The target is a thioesterase from an unclassified Mesorhizobium.

Target sequence: MDATRRFATMVTDDLIDGYGHMNMAHYLGAFSRAADVRLDDAIRLGPDGSIVSGLVTAEARVAYKKEAMRGDDLLLTTWIADLDEKRVHVAQTMVRGDGALLSTAEQLLLNFSLLSRRVEPFLPGVMAELGRLAEVDSGTFDPGLVSRRMGIRRMV

Starting binder, a 64-residue minibinder: SIRTYTFRIRVGGGVYNVIITEEDDEDDEDDEKVFTVRFDPPDGSPDNDDLIAAVDELISELMS

Predicted complex (target, then binder):
Amino acid sequence: MDATRRFATMVTDDLIDGYGHMNMAHYLGAFSRAADVRLDDAIRLGPDGSIVSGLVTAEARVAYKKEAMRGDDLLLTTWIADLDEKRVHVAQTMVRGDGALLSTAEQLLLNFSLLSRRVEPFLPGVMAELGRLAEVDSGTFDPGLVSRRMGIRRMV
Amino acid sequence: SIRTYTFRIRVGGGVYNVIITEEDDEDDEDDEKVFTVRFDPPDGSPDNDDLIAAVDELISELMS
Repeated sequence: MDATRRFATMVTDDLIDGYGHMNMAHYLGAFSRAADVRLDDAIRLGPDGSIVSGLVTAEARVAYKKEAMRGDDLLLTTWIADLDEKRVHVAQTMVRGDGALLSTAEQLLLNFSLLSRRVEPFLPGVMAELGRLAEVDSGTFDPGLVSRRMGIRRMV
Repeated sequence: SIRTYTFRIRVGGGVYNVIITEEDDEDDEDDEKVFTVRFDPPDGSPDNDDLIAAVDELISELMS
């Protein structure tokens, strides 16, 4: 079981609007943190373990299905849906402790070099680990989580 | 319905053009709202959390 696929959190008072619901102004932030949990260790797989790159968001799509309430336990799950030499496409869900689906997301993320301050191809070690994670995720998530309007397009 | 909004957002010393597309089908059984956000340039600075938080606030306002 790959533990970084899952990110558990809880709705606290600082996330709550005046009606006792998690403010919608926090859903994309939660998905962004969940993506970091899935991907950050792969990004740091340089030979000396130094952090030399990060992922930046080019595009995100969020479907808002149900509101989270004060004290809800949330489980966010992130899968790698597609990958190329400089991009990662992730699919995500947000589920409450009772099993209710609150939200889904997808993100297109780009490899940003902290050294060059530009989008660059993944380092070979990073690419290899991301590929391993993508293979672990293949066939394990609902393909309906990703839209045809977002993703990595390849000319044949 | 499909609505598209463009914002210029200043966070941390960067200025980002953010395009938000709202899909709202009033006849949809699920009452699902879908937002798509595109960043130009892509969010690639140490203030990434601030930009994401600003976008979250904009989406919340658009839903109200």

All the structures and binding outcomes here are computed by a model, and none has been measured.

## Round 1: D31->E

The binder's D31 sits in a loop and makes no lasting contact with the target. Is binding better after D31->E? No, it is predicted to be about the same. The longer acid finds no partner either, and the starting binder remains the best design so far.

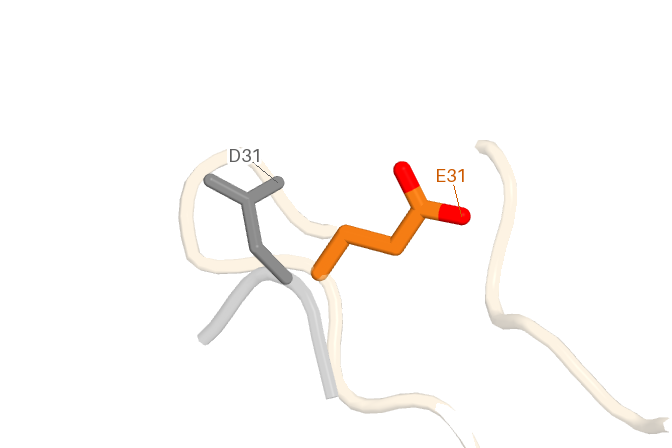
D31->E, with the old side chain gray and the new one orange; target residues are blue in close-ups, though none is near enough to appear here. Throughout, dashed lines are the polar contacts of just the one model drawn; the text follows the consensus of the predictions, so the two can differ.

## Round 2: D56->L

D56, in the binder's helix, rests against target A25, H26 and L28 and hydrogen-bonds to the backbone of L28 and G29. Does D56->L tend to improve or spoil binding? The model says it spoils it badly.

Leucine keeps only the A25 contact, and binder I52 and I59 lose their hold on target L28 and Y64. The likely cause is that a hydrocarbon cannot accept hydrogen bonds from the target's backbone as the acid does.

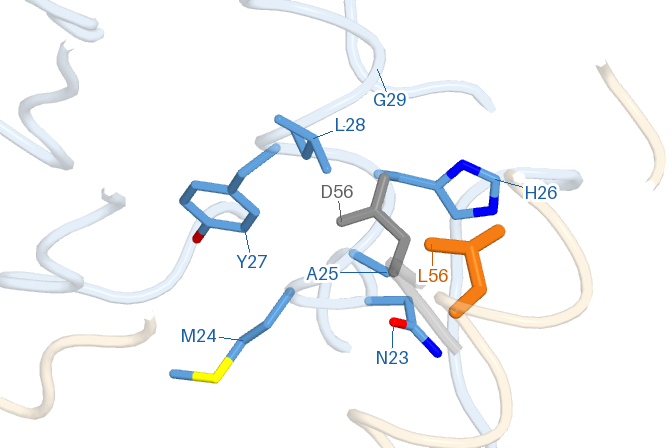
D56->L beside target residues N23 through G29.

## Round 3: V37->L, F39->Y, G44->E, P46->L

In the binder's third strand, V37 and F39 form backbone hydrogen bonds with target A60 and A58, and F39 leans on T57. Loop residue G44 grazes target V56 and F112, while helical P46 has no regular partner. Do V37->L, F39->Y, G44->E and P46->L disrupt association? Yes, predicted association weakens.

The contacts don't explain it. The strand bonds survive, L37 reaches target L28, E44 forms a salt bridge with R117, and L46 meets S53, G54 and L114. No single mutation can be blamed, and none is kept.

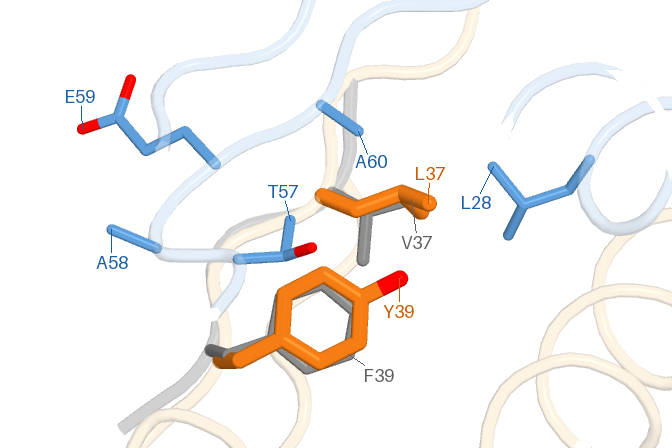
V37->L and F39->Y with target L28 and T57 through A60.

## Round 4: I59->A

The binder's helix presses I59 against target Y64. What happens to binding with I59->A? It is predicted to fall sharply. Alanine makes no stable contact, which suggests that this position needs hydrophobic bulk to reach the target.

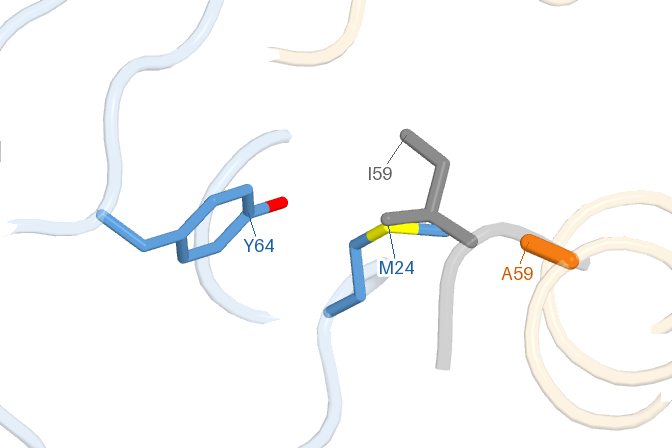
I59->A near target M24 and Y64.

## Round 5: D31->Y, F39->Y, D43->E, V55->L

Binder D31 is free, F39 lies along target T57 and A58, loop residue D43 shares a backbone hydrogen bond with T57, and helical V55 brushes L28. Does a variant with D31->Y, F39->Y, D43->E and V55->L outperform the best design so far? No, it underperforms in the prediction.

Y31 gains target K65 and L55 settles on L28, but the backbone bonds at 39 and 43 disappear. A loosened end of the strand may be responsible, though the mutations can't be separated.

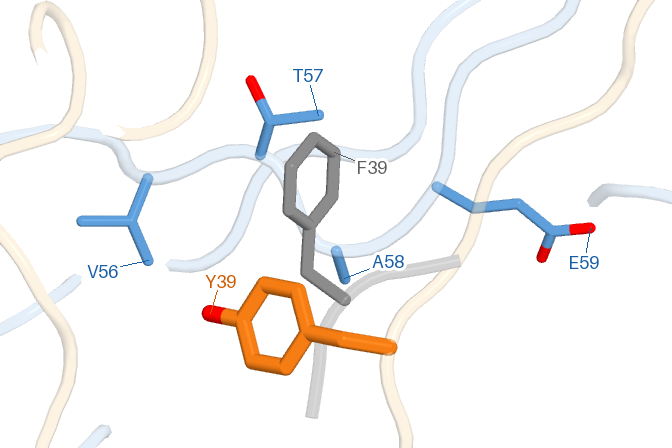
F39->Y alongside target V56 through E59.

## Round 6: D56->A

Binder D56 touches target A25, H26 and L28 and bonds to the backbone of L28 and G29. Is binding better after D56->A? No, the computed binding is worse.

Like leucine, alanine retains only A25, and binder I59 and M63 both let go of target Y64. With small and large nonpolar side chains both faring poorly, the missing hydrogen bonds look like the common cause.

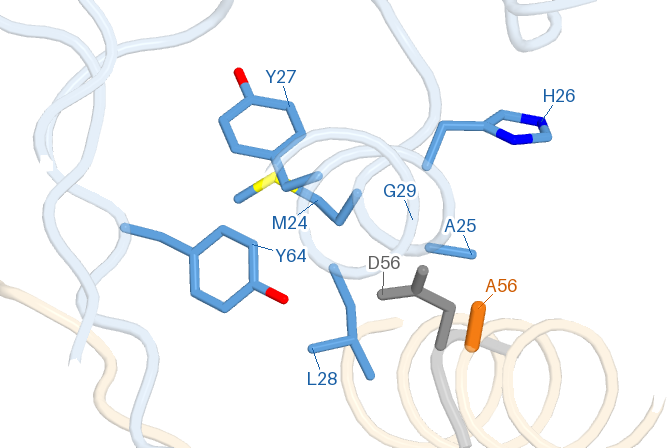
D56->A with target M24 through G29 and Y64.

## Round 7: V34->M, F35->D, T36->D, D56->V

Along the binder's strand, V34 contacts target R61 and A63, F35 pairs with V62 and touches Y64, and T36 meets E59. D56 holds the backbone at target L28 and G29. Do V34->M, F35->D, T36->D and D56->V help or harm binding? They are predicted to harm it severely.

The model cannot place this binder reliably, so there are no new contacts to read. Plausibly it suffers from losing the acid at 56, losing the ring at 35 and putting a negative charge near target E59.

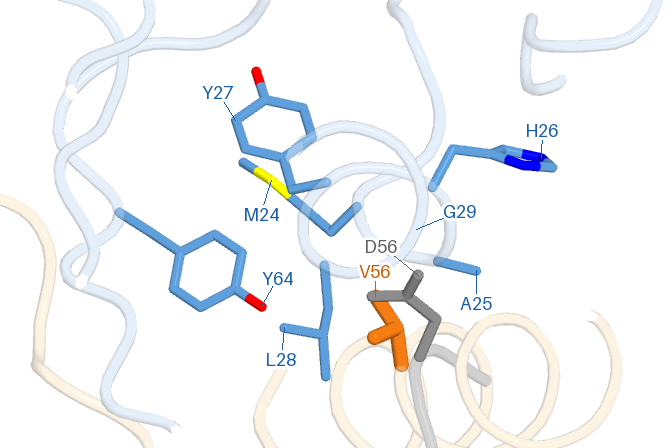
D56->V, with the variant laid onto the earlier design's pose, near target M24 through G29 and Y64.

## Round 8: F39->H

Binder F39 leans on target T57 and pairs with the backbone of A58. Does F39->H disrupt association? Yes, in the model it does.

Histidine keeps the pairing and adds a hydrogen bond to target T57's backbone, but binder P42 loses target L110. Both tyrosine variants also did worse, albeit with other mutations, so this spot may prefer a wholly nonpolar ring.

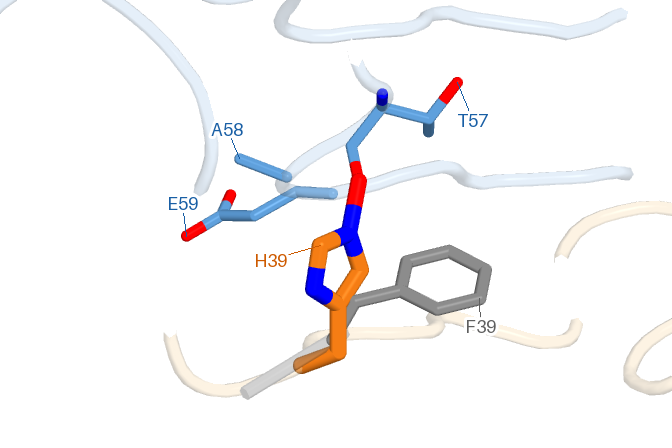
F39->H beside target T57, A58 and E59.

## Round 9: F35->L

Binder F35 pairs with the backbone of target V62 and rests on Y64. What happens to binding with F35->L? It is expected to go down.

Leucine preserves both interactions, and some contacts appear elsewhere, so the reason is unclear. An aromatic ring may fit the target's tyrosine somewhat better in this design.

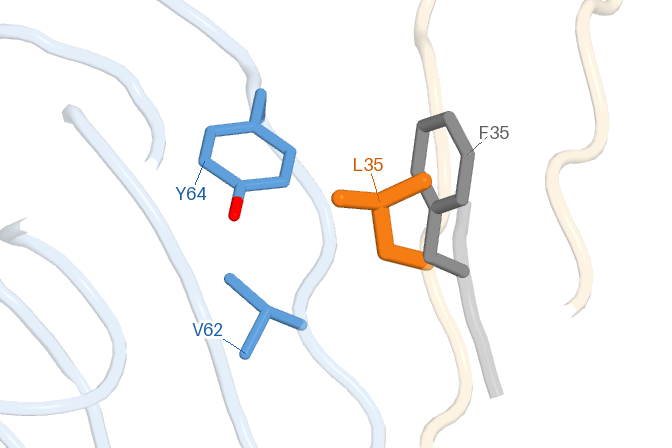
F35->L with target V62 and Y64.

## Round 10: V34->I, D56->E, L58->I, S64->N

Binder V34 touches target R61 and A63, and D56 sits against A25 through G29. L58 in the helix and S64 at the binder's tail have no regular partners. Does combining V34->I, D56->E, L58->I and S64->N beat the best design so far? No, the two are predicted to perform alike, and the mutations are dropped.

I34 keeps valine's partners, while I58 and N64 stay free. E56 hydrogen-bonds to target H26 and the backbone of G29, so glutamate seems able to do aspartate's job.

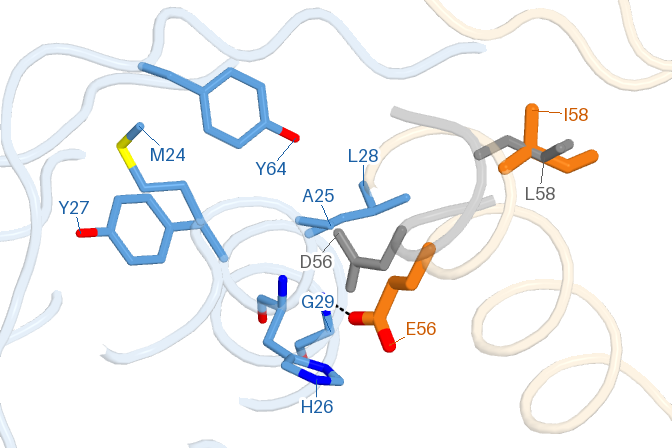
D56->E and L58->I with target M24 through G29 and Y64.

## Round 11: E23->I, E32->D, R38->P, D43->L

E23, in the binder's second strand, grazes target R61, and loop residue E32 touches A63 and forms a salt bridge with K65. Binder R38 skims target A58 and E59, and D43 bonds to T57's backbone. Is binding better after E23->I, E32->D, R38->P and D43->L? No, it is predicted to be far worse.

The binder docks differently, with I23 and D32 at target R149 and L43 at R117. Proline lacks a backbone NH and suits strands poorly, making P38 a suspect, but it isn't tested alone.

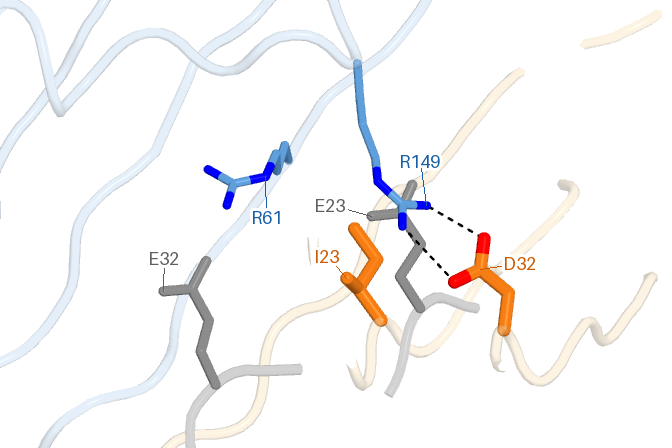
E32->D and E23->I, with the old binder laid onto the new pose, near target R61 and R149.

## Round 12: V37->I

Binder V37 meets target A60 through a backbone hydrogen bond. Does V37->I improve or spoil binding? By the prediction, it seems to do neither. Isoleucine, another strand-friendly branched residue, keeps the bond and adds packing against A60, apparently too little to matter. Valine stays.

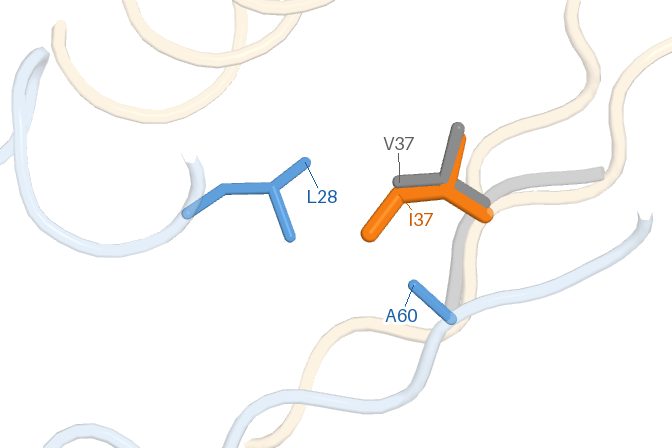
V37->I near target L28 and A60.

## Round 13: V34->I, V37->I, G44->L, S60->A

Binder V34 contacts target R61 and A63, V37 pairs with A60, and G44 brushes V56 and F112. Helical S60 hydrogen-bonds to target N23 and touches A25. Do V34->I, V37->I, G44->L and S60->A disrupt association? No, modelled association is essentially unaffected.

The isoleucines keep their partners and L44 rests on target V56, while the binder's new A60 gives up the bond to N23. These changes may be minor or may cancel out, and none is carried forward.

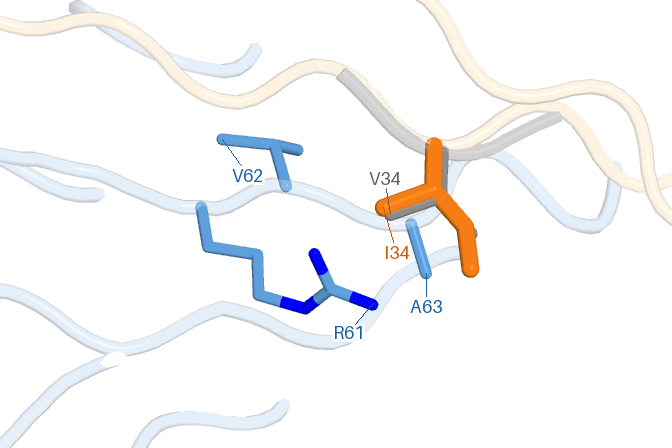
V34->I beside target R61, V62 and A63.

## Round 14: D43->P

In the loop before the binder's helix, D43 shares a backbone hydrogen bond with target T57. What happens to binding with D43->P? It is predicted to go up, and this becomes the best design so far.

Proline loses that bond and only skims target V56, T57 and F112, but the residues after it engage. Binder S45 reaches target F112, and N48 touches V56 and bonds to T57's backbone. Proline probably stiffens the loop in a shape that presents the start of the helix to the target.

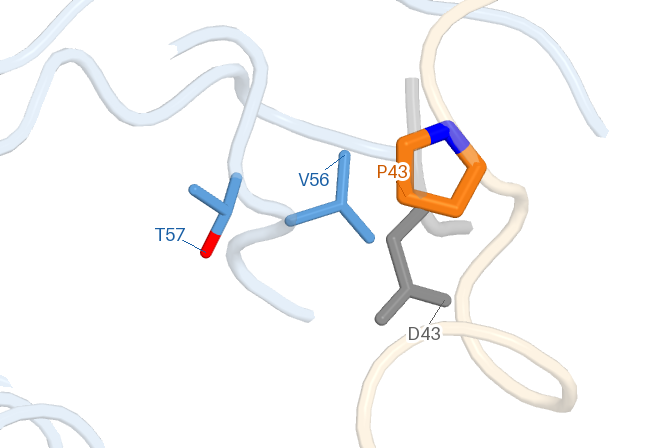
D43->P near target V56 and T57.

## Round 15: V37->I, S45->V, N48->Q, D56->E

With P43 in place, binder V37 pairs with target A60, S45 touches F112, N48 holds V56 and T57, and D56 lies against A25 through G29. Does adding V37->I, S45->V, N48->Q and D56->E outperform the best design so far? Yes, it does in the prediction, and all four are kept.

V45 spreads across a hydrophobic patch of target G54, V56, F112 and L114, and Q48 adds a hydrogen bond to T57's side chain. I37 packs against target A60, and E56 keeps the bond to G29. Since V37->I and D56->E appeared in earlier ties, positions 45 and 48 are the likelier contributors, though neither is isolated.

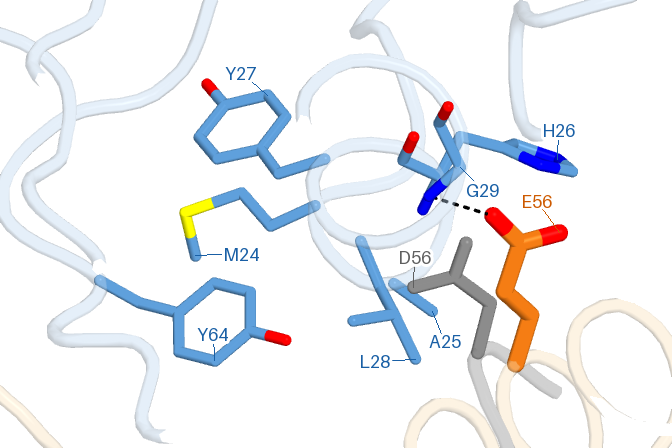
D56->E with target M24 through G29 and Y64.

## Round 16: E23->Y, F35->L, I37->V, I59->E

Binder E23 now forms salt bridges with target R61 and R149. F35 lies along target V62 and Y64, I37 along A60, and I59 has shifted onto A25. Is binding better after E23->Y, F35->L, I37->V and I59->E? No, computed binding is much worse.

L35 and V37 keep their contacts, but Y23 trades the salt bridges for a hydrogen bond and packing with target R149. E59 in the binder hardly reaches target A25 or Y64. Lost charge pairing and an acid in a hydrophobic position could both contribute.

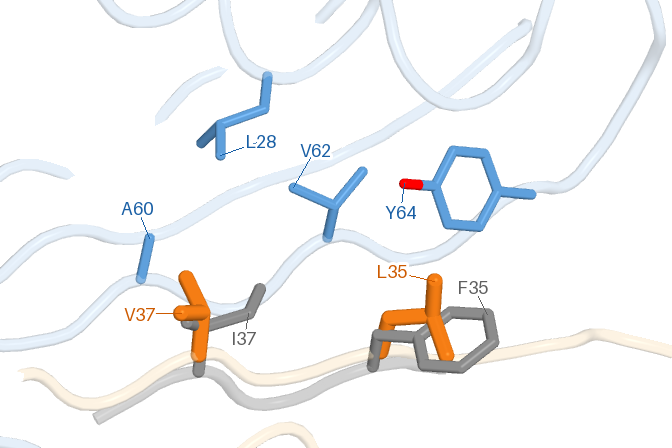
F35->L and I37->V with target L28, A60, V62 and Y64.

## Round 17: F35->L, V45->F, V55->T, E56->D

Binder F35 rests on target Y64, V45 covers the patch around F112, V55 touches L28, and E56 bonds to G29's backbone. Do F35->L, V45->F, V55->T and E56->D help or harm binding? The model suggests neither, so the best design so far stands.

F45 additionally reaches target L55 and makes a backbone bond to R117. L35 and T55 keep their partners, and D56 regains the bond to target L28. Because F35->L alone did worse earlier, another mutation may be compensating, or the new background may tolerate it.

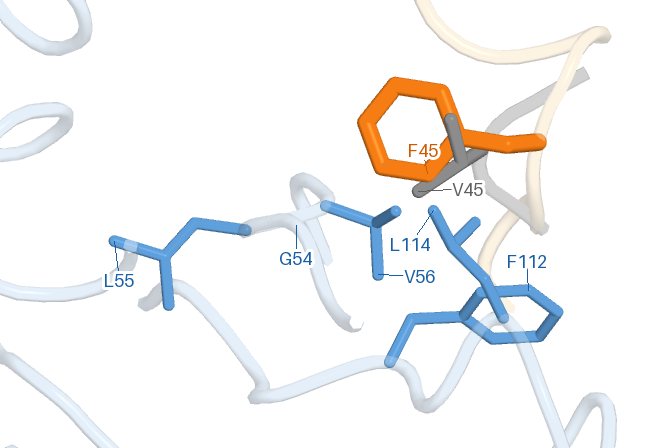
V45->F among target G54, L55, V56, F112 and L114.

## Round 18: S60->A

The binder's S60 hydrogen-bonds to target N23. Does S60->A disrupt association? No, predicted association is about the same, and serine stays. Alanine merely brushes target N23 and A25, so the bond appears dispensable, as round 13 hinted.

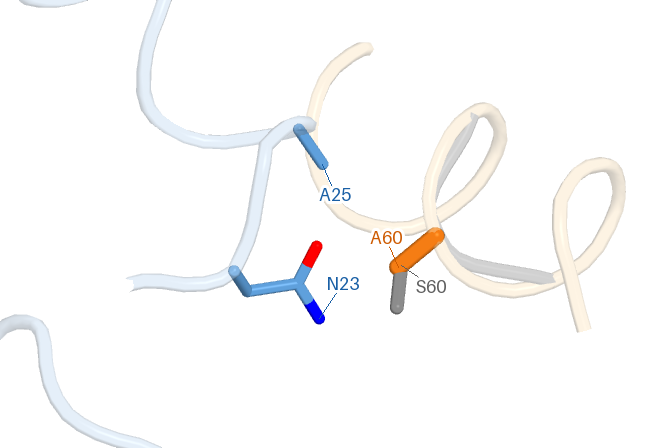
S60->A near target N23 and A25.

## What this target wants

The best design overall comes from round 15 and carries V37->I, D43->P, S45->V, N48->Q and D56->E. It is predicted to bind far better than the starting binder, with a confidently modelled interface.

Final sequence: SIRTYTFRIRVGGGVYNVIITEEDDEDDEDDEKVFTIRFDPPPGVPDQDDLIAAVEELISELMS

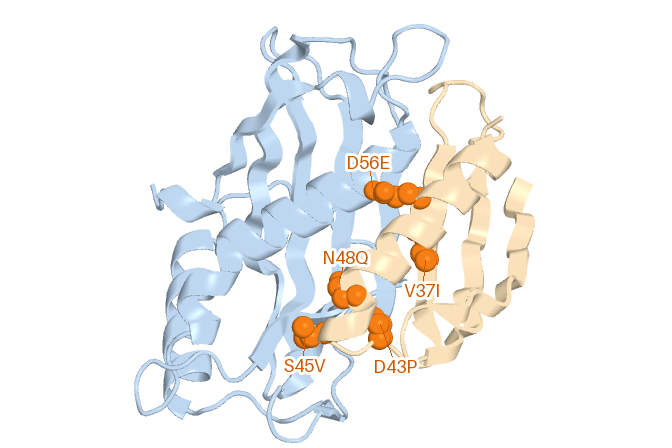
The final complex, with the target pale blue, the binder pale orange and side chains that differ from the start as orange spheres.

The predictions favor a binder strand, residues 33 to 39, whose backbone pairs with target A58 through Y64. They prefer phenylalanine at binder 39 and, less consistently, at 35, and accept valine or isoleucine at 34 and 37. Acids at binder 23 and 32 complement target R61, R149 and K65, though their value is not isolated.

Beyond the strand, they favor proline at binder 43, apparently helped by a hydrophobic residue at 45 for the patch around target F112 and an amide at 48 for T57. The helix does best with aspartate or glutamate at 56, bonding to the target's backbone at G29, and a bulky hydrophobic residue at 59, near target A25 and Y64. Binder positions 31 and 60 tolerate conservative changes.

The predictions argue against nonpolar residues at binder 56, small or charged ones at 59, polar rings at 39 and, more tentatively, proline within the pairing strand. Extra contacts alone do not reliably improve predicted binding.